Minibinder substitutions against the glucose transporter component PtsG

The surface of PtsG covered by this minibinder was a patch of aliphatic and aromatic side chains, with histidines beside it and a mostly acidic rim. The target was the PTS system glucose-specific EIICBA component PtsG from Eubacteriales, and the sequence used may represent a single domain. All structures and binding effects described here were computed, and none was measured.

Target sequence: MGLFKNWKKQEVQKKAAFSPVSGELVPLETVSDAVFAEKSLGDGVAVIPTDGSLYAPADGTIVALFPTGHALGIKTRDGVELLIHIGIDTVALNGKGFTVHVKQDDTVKKGQLLVNFDIEVLKGAGYDTVTMMLVSNGEQFGEVHKAPPGTVTAGEKILWL

Starting binder sequence: MTEEERIREIARRNPDKVQEILRWLAMRRRHLLKEIASGIDVEEAERQLERIKKQMELYFKILREFPDVRRAVIRALMEEFR

This is the structural model for those sequences.
């Protein structure tokens, strides 16, 4: 009996990612864009943001950075590649409403501010602000585990592999 | 729906998204090439690079059916890659 008890005491989630924004965590399948909802770019989660500060979801490296600031990729120290995409079709804003605080190839720490986006500018221009975090190299890993829907604060664990 | 059908639908209905996806793939490719050159996780980086190459090839194959989209994508990638 003791052997099985010890196994359960040491459940450690080694490949975790934390919410990059504060807001309402929702299933990825509920977003209005089929490319994201059907997981064409990877499995993950979505957050409807209440605040326009976007933070690093894990320690890692900026492996892709759109100059517009609406999307970026982070490869974590654990080898997980995350695509973070702010809003739907927001590339069309050409950087309007986005302020980027990092560069391609920068090393970042969990909780480091990466991008500010102006929720009111995006909504005023008619854009959905839902922010997606996707595992883009998921074939290396198994199932993507996700926190239940609900209110989250930036820095809460919402995804693990 | 097949991946080819999905790409056609995106190119028809939202060509800016095709450009965004291809720019994303190109940025990932660039970073993987840096990892290989630095000797970091070379075997895994090479596997990912081959997957990206196949994805980009599939997009450009389908974009032959959408020449205006293809032209815009190539221009955007050339400007970024300079």

The binder's second helix lay across the patch, with its Trp24 against target Ala64, Phe66, Gly73, Leu83 and Ser136. Helix 1 reached target Val35 and Glu38, and helix 3 reached target Glu139 and Gln140. Each mutant was made from the best binder so far, the incumbent, and compared with it.

The first mutant combined Arg28→Tyr in helix 2 with Glu44→Tyr in helix 3. Arg28 had formed a salt bridge with target Glu81, and Glu44 had hydrogen-bonded to target Gln140. The mutant ranked worse. It could not be placed reliably on the target, so its contacts were unknown. Losing the positive charge beside Glu81 was a plausible cost, although either tyrosine could have been responsible.

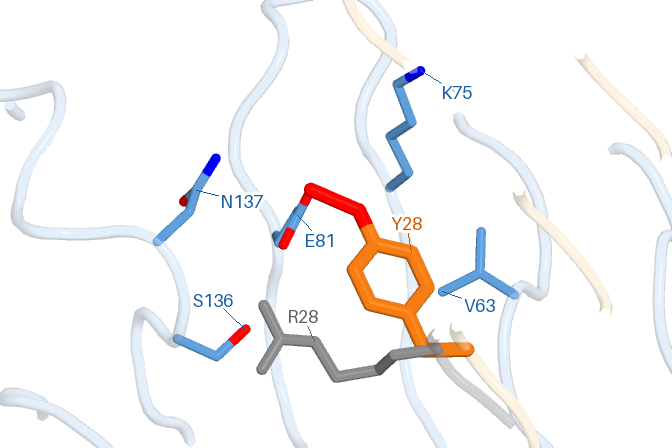
Arg28→Tyr near target Lys75, Glu81 and Ser136, with the old side chain in gray, the new one in orange and target residues in blue. These views use one predicted model apiece and draw its polar contacts as dashes; the text follows the consensus of the predictions, so the two can differ.

Lys34→Arg and Glu35→Tyr changed neighboring helix 2 residues that had made salt bridges with target Asp105 and Lys75, respectively. Predicted affinity decreased sharply, and no dependable binding mode emerged. Arginine kept the charge at position 34, so suspicion fell more on exchanging an acid for a bulky neutral ring, though neither change was tested alone.

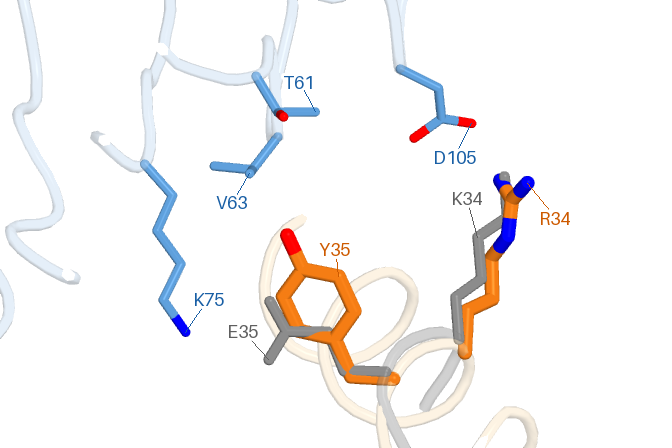
Lys34→Arg and Glu35→Tyr, overlaid on the earlier design's pose, with target Val63, Lys75 and Asp105.

Arg23→Trp, Arg28→His and Arg51→His replaced arginines that had touched target Phe66, Glu81 and Glu139, in that order. The set was predicted to be very damaging and left the binder's position uncertain. Histidine is short and mostly uncharged, so it probably could not sustain the salt bridges to the target glutamates.

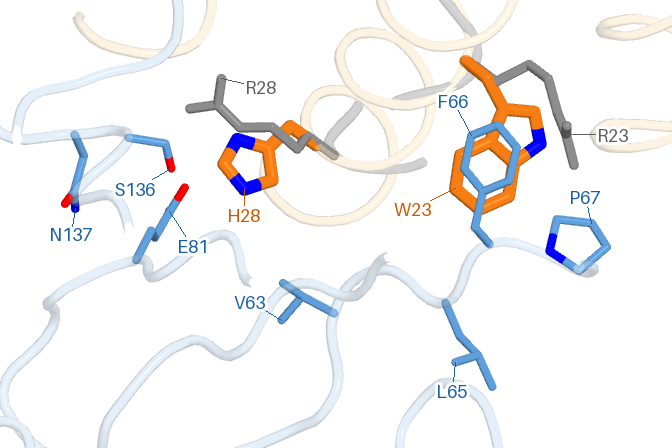
Arg23→Trp and Arg28→His with target Phe66, Pro67, Glu81 and Ser136.

Ile10→Leu altered a helix 1 residue resting on target Val35, while Glu35→Leu replaced the binder's partner for target Lys75. This mutant ranked far worse, with no trustworthy model of the complex. A second poor result without the binder's Glu35 suggested that its charge mattered, but again another substitution was present.

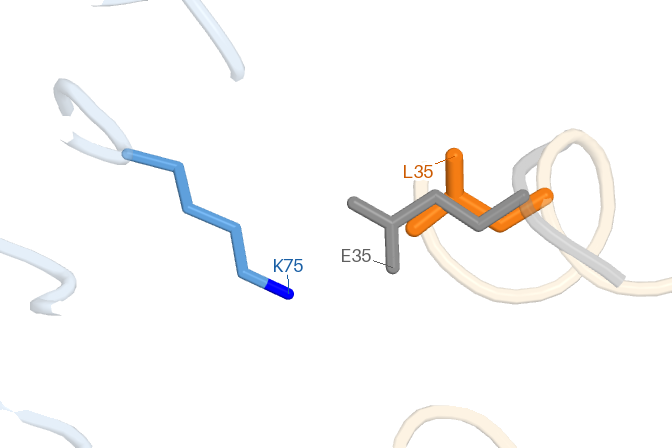
Glu35→Leu beside target Lys75, superimposed on the earlier design's pose.

Ile10→Phe came with Arg30→Leu in helix 2. Ile10 had leaned on target Val35, whereas Arg30 had only grazed target Gln104. The pair was expected to hurt binding severely, and the new contacts could not be established. The ring may have been too large for the space beside Val35, or an exposed leucine may have suited the helix surface poorly.

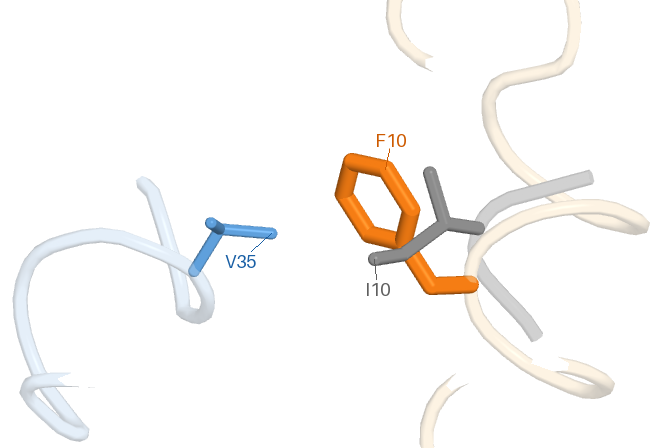
Ile10→Phe beside target Val35, shown in the earlier design's pose.

Arg51→Lys was a single substitution in helix 3, where the arginine had lain against target Glu139 and formed a salt bridge with it. Predicted affinity increased, and this mutant became the incumbent. Lysine kept both the packing and the charge pair, so the contacts did not explain the gain.

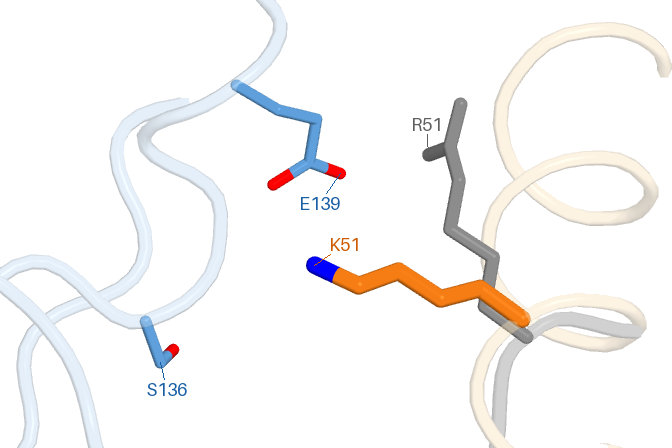
Arg51→Lys with target Ser136 and Glu139.

With Lys51 carried forward, Arg28→Asn and Glu35→Gln put neutral amides in place of the partners of target Glu81 and Lys75. The mutant ranked far worse and had no well-defined position on the target. Amides can hydrogen-bond but cannot form salt bridges, which suggested that polarity alone was insufficient at one or both sites.

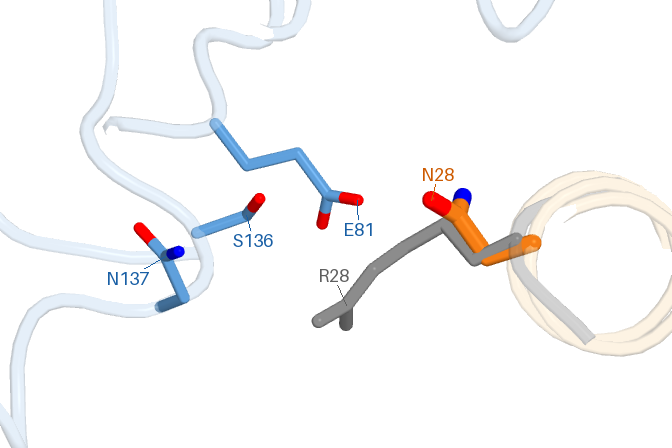
Arg28→Asn, overlaid on the earlier design's pose, with target Glu81, Ser136 and Asn137.

Ile10→Leu, Asp16→Gln and Met27→Tyr were made together. Ile10 had touched target Val35. In helix 2, Asp16 had lacked a steady target contact, and Met27 had rested on target Ala64 and Phe66. Predicted affinity decreased greatly. The modelled complex was too uncertain to show which change was responsible.

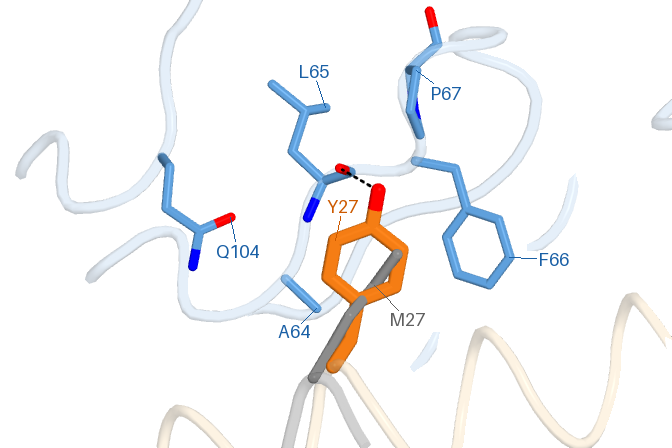
Met27→Tyr with target Ala64, Leu65, Phe66 and Pro67.

Met27→Tyr was also made alone, replacing the flexible side chain over target Ala64 and Phe66 with a rigid ring. It was predicted to be highly damaging, and the binder again lacked a reliable placement. Tyrosine was therefore enough to cause a large loss in this particular sequence, perhaps because fitting the ring required adjustments elsewhere.

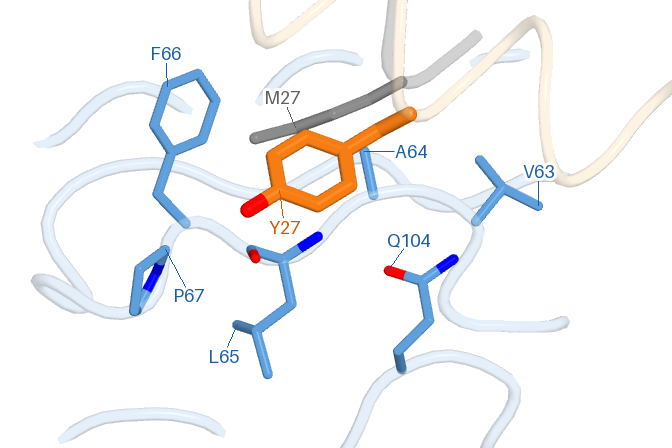
Met27→Tyr with target Val63, Ala64, Phe66 and Gln104.

Glu20→Gly and Arg30→Ser both shortened helix 2 side chains. Glu20 had hydrogen-bonded to target His70 and His85 while lying against target Phe66 and Val91, and Arg30 had made only glancing contact with target Gln104. The mutant ranked far worse, without a credible bound arrangement. Glycine offered the histidines no side chain and tends to destabilize helices, making it the likelier cause, though it was not isolated.

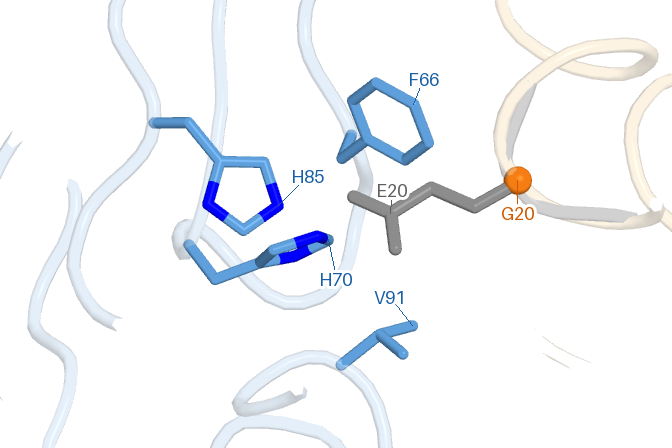
Glu20→Gly in the earlier design's pose, with target Phe66, His70, His85 and Val91.

Arg6→Gln changed only the helix 1 residue that had formed a salt bridge with target Glu38. It was expected to hurt binding badly, and no contacts could be assigned with confidence. The result suggested that this incumbent relied on a positive charge near that part of the acidic rim.

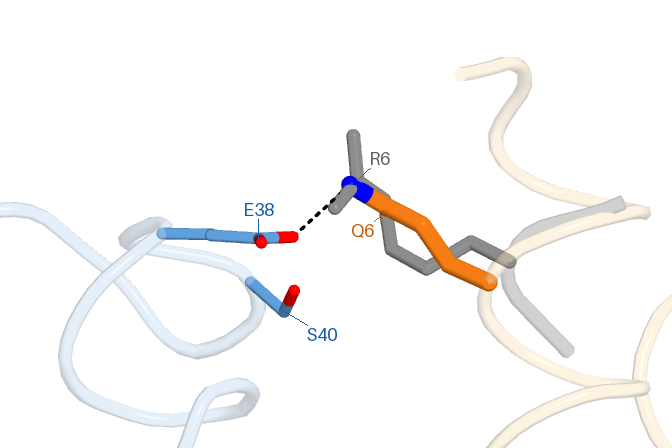
Arg6→Gln with target Glu38 and Ser40.

Arg6→Lys, Met27→Tyr and Lys51→Ile changed one residue in each helix. Arg6 had paired with target Glu38, Met27 had covered target Ala64 and Phe66, and Lys51 had paired with target Glu139. The mutant ranked far better and became the incumbent, carrying all three forward.

Lys6 preserved the salt bridge to Glu38, while Ile51 stayed against Glu139 without a charge pair. Tyr27 kept the packing on Ala64 and Phe66 and added a hydrogen bond to the backbone of target Leu65. The binder's Trp24 also picked up packing against target Ser136. The new hydrogen bond may have contributed, but tyrosine alone had ranked far worse. Its effect apparently depended on Lys6, Ile51 or both, in a way the contacts did not explain.

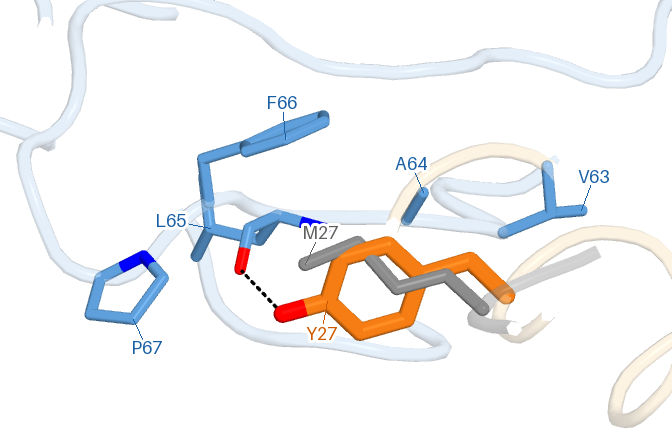
Met27→Tyr with target Val63, Ala64, Leu65 and Phe66.

Ile10→Leu and Lys17→Leu altered two residues that had both touched target Val35. Lys17, early in helix 2, had also made salt bridges with target Asp33 and Asp89. The pair was predicted to be strongly advantageous, and both leucines passed into the new incumbent.

Each leucine sat against Val35, and the binder's Arg13 now formed a salt bridge with Asp33. Binder Arg23 gained contact with target Pro67, and binder Trp24 gained target Val63 while losing target Phe66. A more hydrophobic cover for Val35 probably outweighed the lost lysine charge, especially with Arg13 compensating. Leu10 had also appeared in two poorly ranked mutants, and neither leucine could be credited separately.

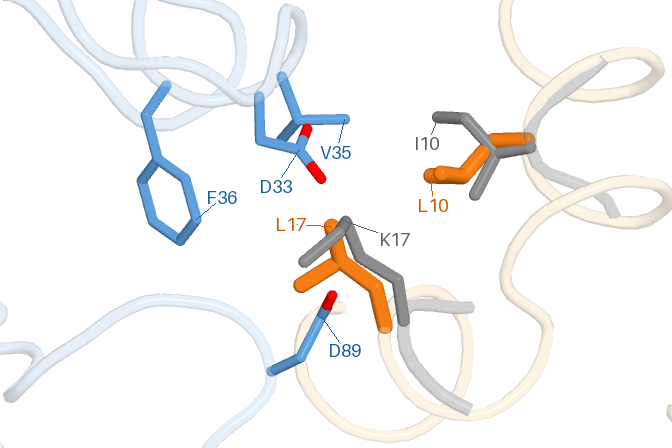
Lys17→Leu and Ile10→Leu with target Asp33, Val35, Phe36 and Asp89.

Arg28→Lys was paired with Glu44→Phe. Arg28 had packed against target Glu81 and Ser136, making a salt bridge to the first and a hydrogen bond to the backbone of the second. Glu44 had rested on target Gln140. Predicted affinity decreased steeply.

Lys28 retained the salt bridge and hydrogen-bonded to Ser136 but lost the packing, while Phe44 still touched Gln140. Binder Tyr27 gained packing on target Leu65. However, binder Trp24 lost its contact with target Leu82 and its hydrogen bond to Ser136, and binder Gln48 lost its hydrogen bond to target Glu139. Arginine's broad, flat end may have supported this region in a way that charge alone could not, although the phenylalanine could also have disturbed it.

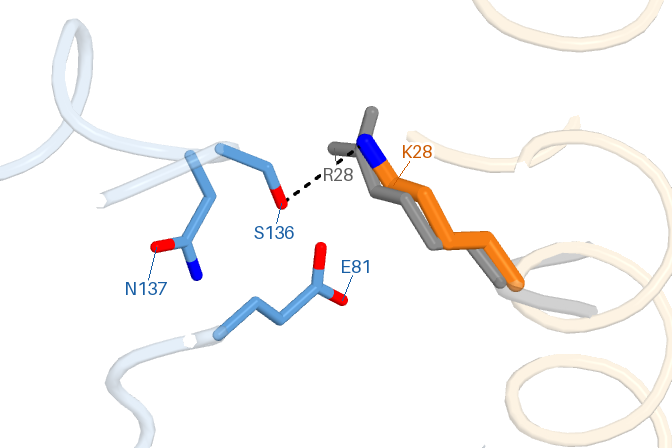
Arg28→Lys with target Glu81, Ser136 and Asn137.

Ile21→Tyr, Arg30→Ser and Ile51→Lys came next. Ile21 in helix 2 had sat against target Leu41, Arg30 had brushed target Gln104, and Ile51 had touched target Glu139. The mutant ranked far worse, and its placement was unresolved. Lysine at position 51 had been compatible with an earlier incumbent, so crowding by Tyr21 was a reasonable guess. Alternatively, removing Ile51 may have undone the setting that Tyr27 needed.

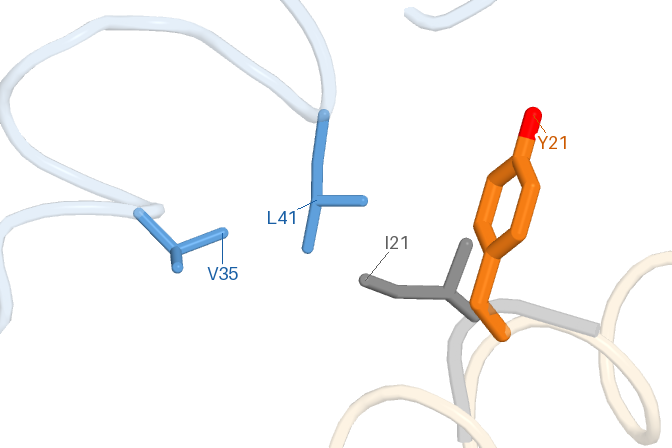
Ile21→Tyr with target Val35 and Leu41.

Tyr27→Gln, Arg28→His and Gln48→Asp replaced residues that had hydrogen-bonded to the target's Leu65 backbone, Ser136 backbone and Glu139, respectively. Tyr27 had also covered target Ala64 and Phe66, and Arg28 had paired with target Glu81. The combination was predicted to be severely damaging and yielded no convincing complex. Reduced hydrophobic cover, a missing salt bridge and repulsion between Asp48 and target Glu139 could each have contributed.

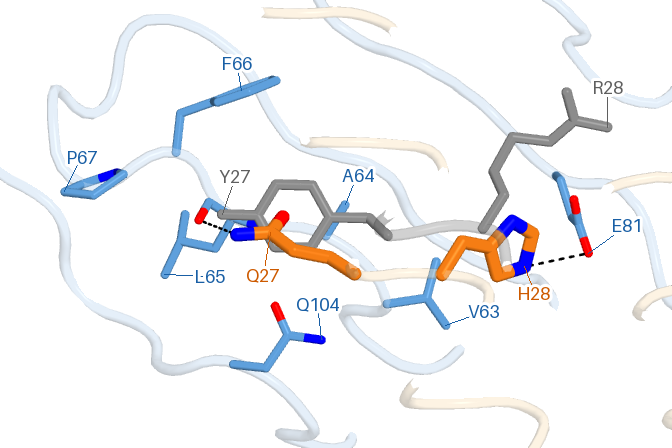
Tyr27→Gln and Arg28→His with target Ala64, Leu65, Phe66 and Glu81.

The best design overall was the incumbent that acquired the two leucines. It ranked far better than the start, had a confidently predicted interface, and differed by Arg6→Lys, Ile10→Leu, Lys17→Leu, Met27→Tyr and Arg51→Ile.

Final binder sequence: MTEEEKIRELARRNPDLVQEILRWLAYRRRHLLKEIASGIDVEEAERQLEIIKKQMELYFKILREFPDVRRAVIRALMEEFR

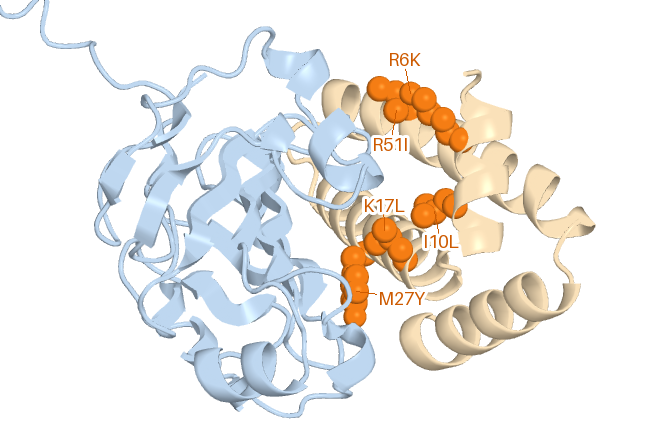
The whole final complex, with the target in pale blue, the binder in pale orange and side chains that differ from the start as orange spheres.

Taken together, the predictions favored a binder whose second helix carried the interface with large nonpolar side chains. Trp24, which was never varied, covered the target patch around Val63, Ala64 and Leu83. Leucines at binder positions 10 and 17 covered target Val35, and Ile21 met target Leu41. Tyrosine at position 27 suited target Ala64, Phe66 and the Leu65 backbone, but was favored only in designs that also had Lys6 and Ile51.

Around that core, the predictions favored matched polar partners: binder Glu20 for target His70 and His85, binder Arg28 for target Glu81 and Ser136, and binder Glu35 for target Lys75. A basic residue at position 6 was preferred to glutamine, although its bridge to target Glu38 was not among the final contacts. The predictions argued against shortening or neutralizing these polar partners, and against aromatic rings at binder positions 10, 21 and 44. Most of those cautions came from combined substitutions, so they were less certain for any single position.